# Side-chain substitutions in a nanobody directed at a putative Se/S carrier protein

The most distinctive residue of the site was a helical glycine, set just before a proline, whose lack of a side chain left the target's backbone open to close approach. The target was a putative Se/S carrier protein-like domain-containing protein, possibly represented by just one domain, and the binder was a nanobody of 119 residues. All structures and binding outcomes described here were computed, and none was measured.

Target sequence: MRKKERKIVITFRTTAEAIAMESQCQKEGIPGRLIPVPRQISSGCGLSWAMPADWEGDIGPWLEDRGLRWDKIGEYFI

Starting nanobody: QVQLVESGGGVVQPGRSLRLSCAASGFDISLFITGWYRQAPGKQRELVAYIRGLSGKTRYADSVKGRFTISRDNSKNTMYLQMNSLKPEDTAVYYCARRRSSRGGVNYWGQGTQVTVSS

Co-folded model of the target and the binder:
């Protein structure tokens, strides 16, 4: 039985954006994985990146510095 | 294009209040570290307060703790500074700003708004 956890969830407008996010996170050792977009989130793509809510980085600057694109970002219990 | 536009400055007597606004455009204010800085005549620009991006946690300079409150309305992409119990030493140009990171410096500044506290 899986307990729900607080996660940072990033959604995307395209699959290419989602794959770019996963690739960059894997390259830098950032914990997380692609998941189907949770039902509580409206999105243009069916994939999202889920990562620990206690990640110590600055998510906005991190994304901007790497030229990554996204649709929505928030904290969710999933 | 990132822009930050301050408003709400003015001249007030000691003990009074002012509320500053910072309208942000070109980025999502909820995802970046944004804050208020001030520069008094002849002094270096100093941090007043900031809000961390997604978490929304706040930090204040010791000189303003308990008197100033930083906040934001993410639906309006706007940040605020409520300044209560104003003192003459709060006289400065106040700037809203976006920081590069929690450990980095500011990479975008507004034009500034003057706050003058005098009897």
């Amino acid at each position: 039985m899986r307990k729900k956890e607080r996660k940072i969830v990033i959604t995307f407008r395209t699959t290419a954006e989602a794959i770019a996010m996963e690739s960059q996170c894997q390259k830098e050792g950032i914990p997380g994985r692609l998941i189907p977009v949770p039902r509580q989130i409206s999105s243009g793509c069916g994939l999202s990146w889920a990562m620990p809510a206690d990640w110590e980085g600055d998510i906005g600057p991190w994304l901007e510095d790497r030229g990554l694109r996204w649709d929505k970002i928030g904290e969710y219990f999933i | 294009q990132v822009q930050l536009v301050e408003s709400g400055g003015g001249v007030v007597q000691p003990g009074r209040s002012l509320r500053l606004s910072c309208a942000a455009s070109g980025f999502d204010i909820s995802l970046f570290i944004t804050g208020w800085y001030r520069q008094a005549p002849g002094k270096q620009r100093e941090l007043v307060a900031y809000i961390r991006g997604l978490s929304g946690k706040t930090r204040y300079a010791d000189s303003v703790k308990g008197r100033f409150t930083i906040s934001r309305d993410n639906s309006k992409n706007t940040m605020y500074l409520q300044m209560n119990s104003l003192k003459p030493e709060d006289t400065a140009v106040y700037y809203c700003a976006r920081r590069r990171s929690s450990r980095g410096g500011v990479n975008y500044w507004g034009q500034g708004t003057q706050v003058t506290v005098s009897s």

Residues were numbered sequentially along each chain, not by an antibody scheme. In the starting model, L31 of the nanobody's first binding loop, CDR1, lay against target W70 and I73, while F32 covered target G60, P61 and E64. In CDR2, R52 formed a salt bridge with target D58, and L54 rested on target I8, I73 and E75. In CDR3, R98 paired with target E64, and the backbone of S102 hydrogen-bonded to target D58. Each step was made on, and compared with, the parent sequence, meaning the best design up to that point.

## Step 1: S55R

For the S55R variant, the predicted strength of binding grew greatly. The serine in CDR2 had made no lasting contact, whereas the longer, positively charged arginine formed a salt bridge with target E75. It also came near the like charge of target R6, but the attraction apparently outweighed that repulsion. S55R was carried forward.

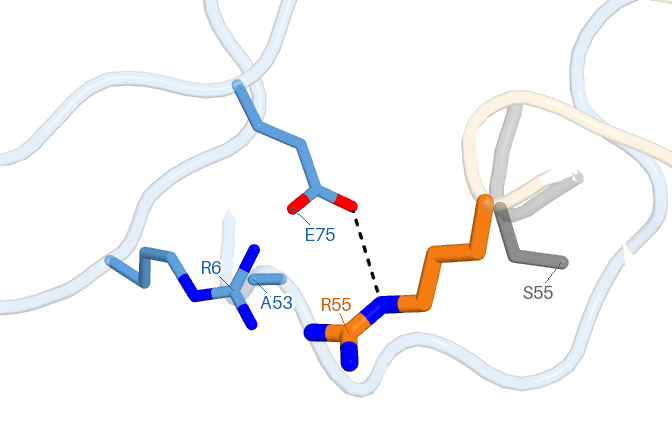
Close-up of S55R, with the old side chain in gray, the new one in orange and target R6, A53 and E75 in blue. Each close-up shows one of several predicted models, with close polar atoms joined by dashes; the text follows the consensus of the predictions, so the two can differ.

## Step 2: F32D

In terms of modelled binding, F32D was a large setback from the parent sequence. The phenylalanine had lain across target G60, P61 and E64, and with aspartate the nanobody could not be placed reliably. Exchanging a broad nonpolar ring for a negative charge near a glutamate was probably unfavorable in both shape and charge. F32 was retained.

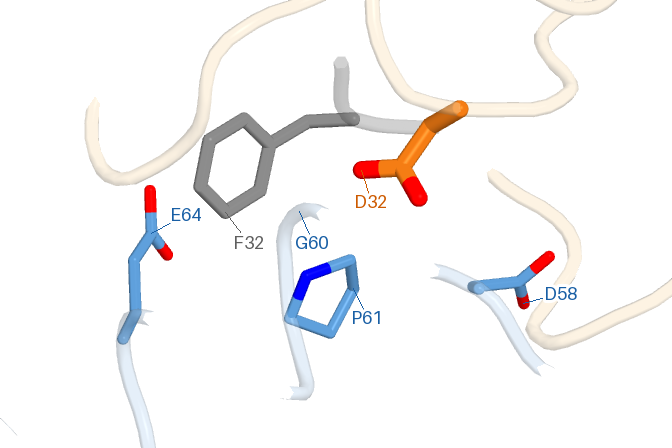
Close-up of F32D with target D58, G60, P61 and E64.

## Step 3: F32L

The F32L variant was predicted to bind the target far worse and was discarded. Leucine kept the position nonpolar, yet it too yielded no trustworthy model of the complex. Hydrophobicity alone therefore seemed insufficient over target G60 and P61, where a flat ring could lie closer than a branched chain.

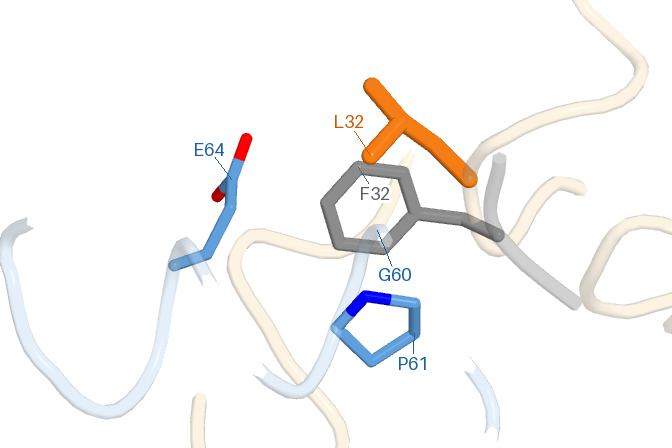
Close-up of F32L with target G60, P61 and E64.

## Step 4: L31V, R99L and R103S

Together, the L31V, R99L and R103S substitutions enhanced computed affinity for the target. In CDR1, valine preserved the leucine's main-chain hydrogen bond with target G60 and its contact with I73, but left W70 and settled against I59 and G60. Binder positions 99 and 103 in CDR3 had no stable partner before or after, although their substitutions lowered the loop's positive charge. A closer fit of valine was plausible, but no single change could be credited. All three entered the parent sequence.

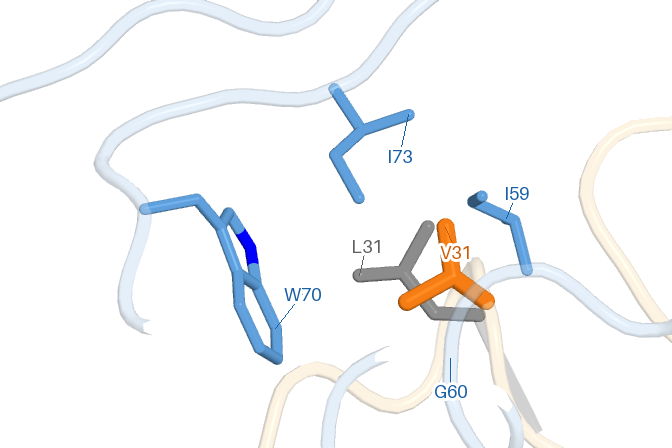
Close-up of L31V with target I59, G60, W70 and I73.

## Step 5: F32M, L54F and R55Y

With F32M, L54F and R55Y combined, the expected strength of binding shrank sharply. Methionine reached the same target residues as F32, while F54 kept target G74 and met E75 but lost the leucine's nonpolar partners, I8 and I73. Y55 replaced the salt bridge with hydrogen bonds to target E75 and the backbone of A53. Elsewhere, binder I33 gained target P61 and binder V31 lost target I59. The missing ring, nonpolar packing or charge pair could each have contributed, and none of the substitutions was kept.

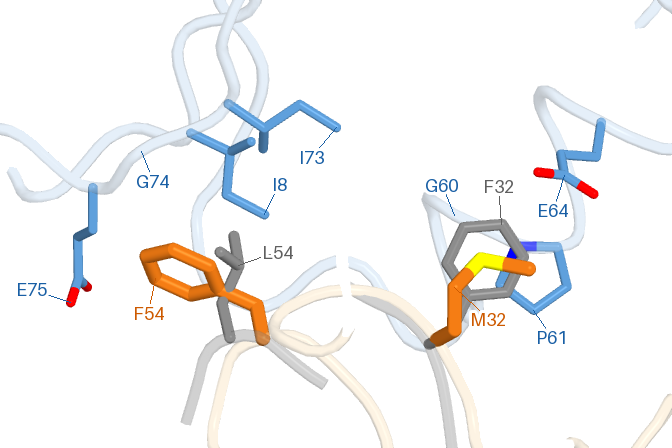
Close-up of F32M and L54F with target I8, G60, P61, E64, I73, G74 and E75.

## Step 6: V31Y

In predicted binding, V31Y fell far behind the parent sequence. Tyrosine retained the main-chain bond with target G60, lay against W70 and I73, and added a hydrogen bond to the I73 backbone, but gave up the valine's fit against I59 and G60. Binder L54 also lost target I8, while binder I33 gained target D58. The ring was probably too bulky to sit where valine had, and V31 stayed.

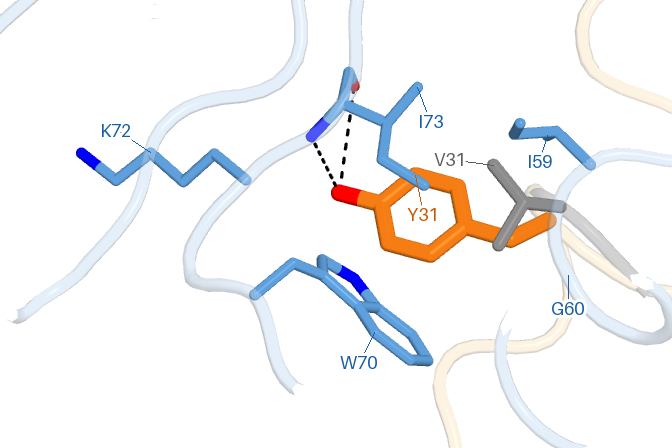
Close-up of V31Y with target I59, G60, W70, K72 and I73.

## Step 7: V31S

The V31S variant bound the target far worse in the prediction and was set aside. The backbone hydrogen bond with target G60 survived, but the packing against I59, G60 and I73 disappeared, and a new contact between binder I33 and target D58 did not compensate. Serine was presumably too small and polar for a surface lined with isoleucines.

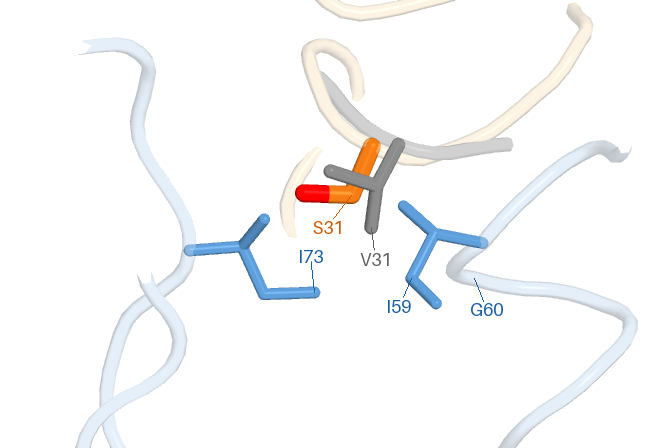
Close-up of V31S with target I59, G60 and I73.

## Step 8: I33K

The I33K substitution in CDR1 greatly reduced modelled affinity. Isoleucine had only grazed target D58, and lysine, despite its complementary charge, found no lasting partner. The other change was a new contact between binder S101 and target D58, so the contacts did not explain the loss. I33 was retained.

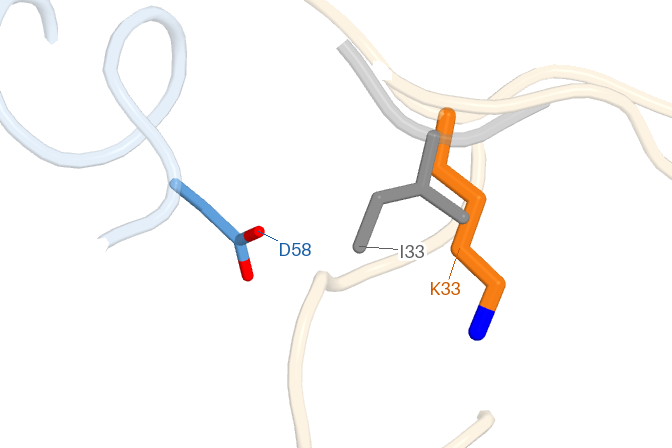
Close-up of I33K with target D58.

## Step 9: R55G

For the R55G variant, the computed strength of binding declined. Glycine could only brush target E75, where arginine had supplied packing and a salt bridge. Binder L54 gained target E75 and binder I33 gained target D58, while binder V31 lost target I59. The result was consistent with a useful charge pair at position 55, and the arginine stayed.

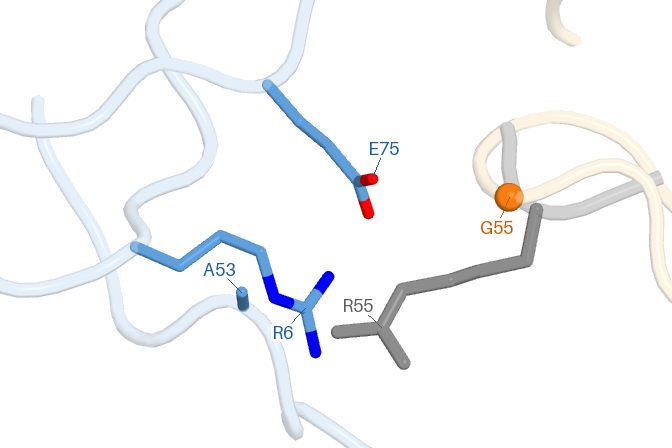
Close-up of R55G with target R6, A53 and E75.

## Step 10: F32I

In terms of expected binding, F32I was a large loss relative to the parent sequence and was not adopted. The ring's contacts with target G60, P61 and E64 gave way to a complex too uncertain to interpret. As with leucine, a branched aliphatic chain seemed a poor replacement for an aromatic face on this helix.

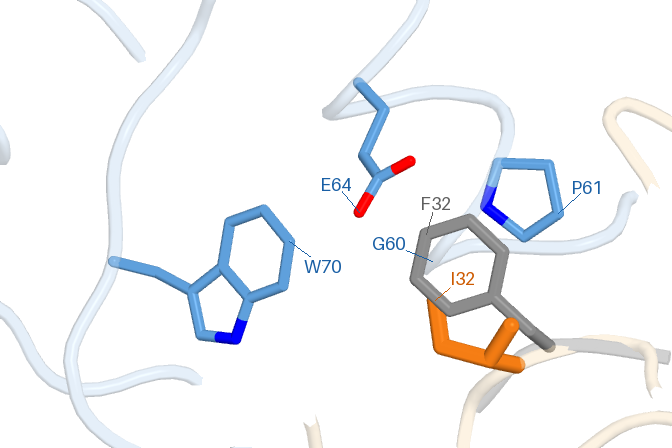
Close-up of F32I with target G60, P61, E64 and W70.

## Step 11: V31L, I33V and R55G

The variant carrying V31L, I33V and R55G was predicted to bind far worse. Leucine kept the main-chain bond but again leaned on target W70 and I73 without packing against I59 or G60. V33, like isoleucine, scarcely reached target D58, G55 forfeited the salt bridge with target E75, and binder L54 gained target I59. Because R55G alone had cost less, the CDR1 substitutions probably added to the loss, though their shares could not be separated. The parent sequence stood.

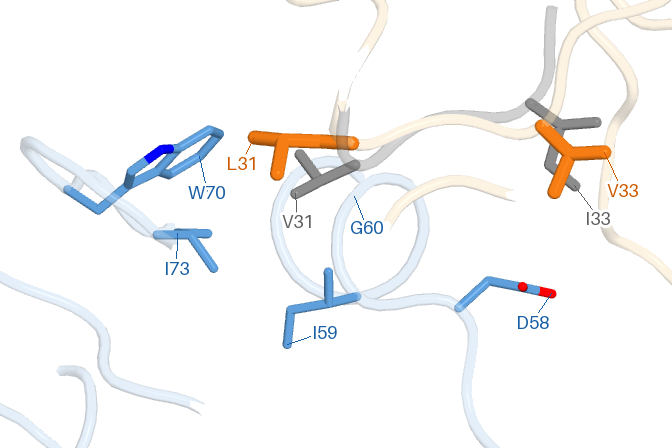
Close-up of V31L and I33V with target D58, I59, G60, W70 and I73.

## Step 12: R52Y

The R52Y substitution lowered predicted affinity and was dropped. Arginine had formed a salt bridge with target D58, whereas tyrosine held no consistent contact. Binder I33 and the S102 backbone engaged that aspartate instead, and binder V31 lost its packing against target I59 and G60. These neutral contacts with the aspartate apparently did not replace the charge pair.

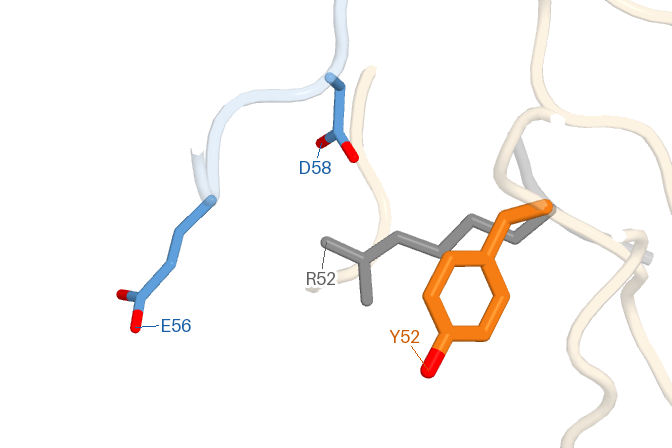
Close-up of R52Y with target E56 and D58.

## Step 13: V31I

For the V31I variant, the modelled strength of binding persisted at about the same level. Isoleucine reproduced the valine's contacts with target I59, G60 and I73 and also reached W70. Binder I33 gained target D58, and packing against target E75 passed from binder R55 to L54. Valine and isoleucine both branch at the β-carbon, which may have allowed the fit against target I59 that leucine, tyrosine and serine lacked. With no clear gain, V31 remained.

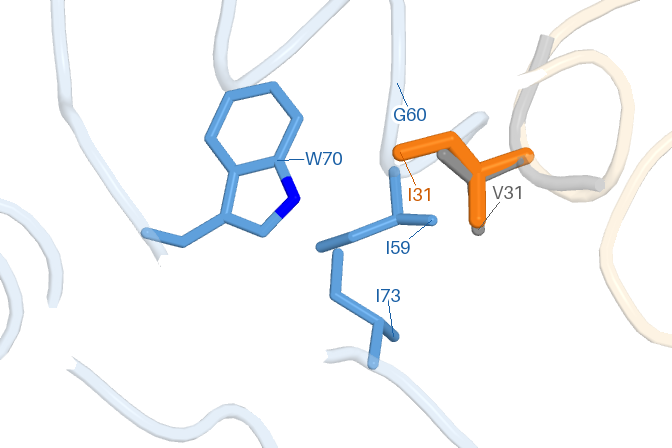
Close-up of V31I with target I59, G60, W70 and I73.

## Step 14: R52N

In computed binding, R52N was a major retreat from the parent sequence. The short, neutral asparagine made only marginal contact with target D58 in place of the salt bridge. Binder I33 and S102 again engaged that aspartate, and binder R55 lost its packing against target E75. Together with R52Y, this suggested that position 52 needed a long, positive side chain, and R52 was kept.

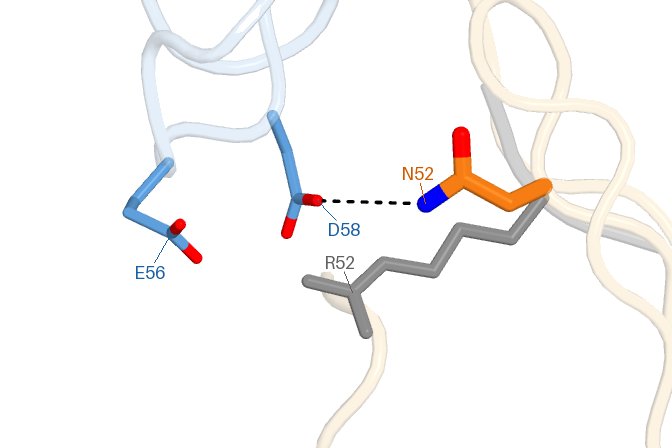
Close-up of R52N with target E56 and D58.

## Step 15: V106K

The V106K variant was predicted to bind the target better. The valine in CDR3 had lacked a regular partner, and lysine itself only skimmed target E64, but the nanobody shifted on the target. Binder S101 now lay against target D58 and hydrogen-bonded to it, while binder S103 bonded to its backbone. The gain may have arisen from this repositioning, or from added positive charge near an acidic surface. V106K was carried forward.

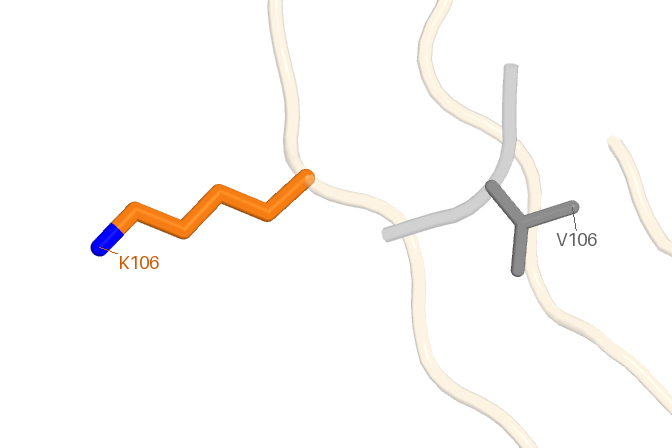
Close-up of V106K, with the old binder laid onto the new pose and no target residue near enough to be drawn.

## Step 16: R55S

The R55S substitution reduced expected affinity for the target. Restoring the original serine removed the salt bridge and packing with target E75, and binder L54 lost target G74. Arginine thus appeared to remain worthwhile in the shifted complex, despite its proximity to target R6, and it was retained.

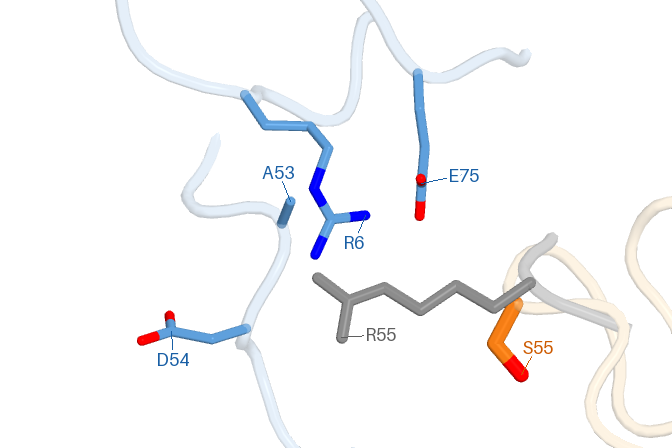
Close-up of R55S with target R6, A53, D54 and E75.

## The resulting design and the preferences of the site

The best design overall came from step 15. It carried L31V, S55R, R99L, R103S and V106K, had a confidently modelled interface, and was predicted to bind far better than the starting nanobody.

Final nanobody: QVQLVESGGGVVQPGRSLRLSCAASGFDISVFITGWYRQAPGKQRELVAYIRGLRGKTRYADSVKGRFTISRDNSKNTMYLQMNSLKPEDTAVYYCARLRSSSGGKNYWGQGTQVTVSS

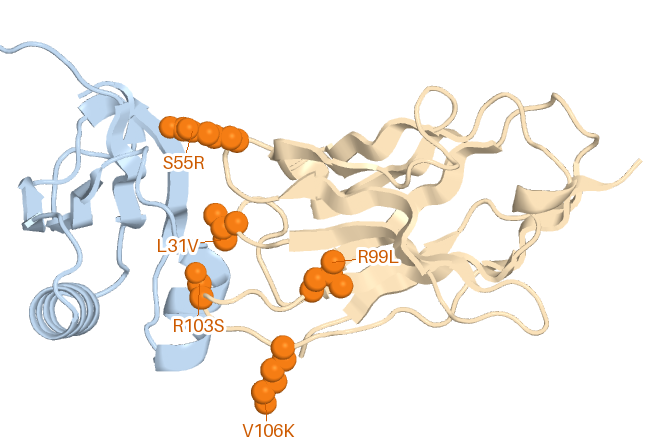
The whole final complex, with the target in pale blue, the binder in pale orange and the side chains that differ from the start as orange spheres.

The predictions favored a closely fitted nonpolar center. At binder position 32, over target G60 and P61, they preferred phenylalanine to every replacement tried alone. Position 31 was best served by valine or isoleucine, set against target I59, G60 and I73 with its backbone bonded to G60. Binder L54 covered target I8, I73, G74 and E75, although it was never varied alone.

Around this center, the predictions favored long, positive side chains facing the target's acids: binder R52 with D58, R55 with E75, and the untested R98 with E64. They also favored lysine at binder position 106, in an arrangement where S101 and S103 hydrogen-bonded to target D58 and the G105 backbone to target D65. The changes they argued against were an acidic or branched aliphatic residue at 32, a bulky aromatic or small polar one at 31, lysine at 33, and the loss of arginine at either 52 or 55.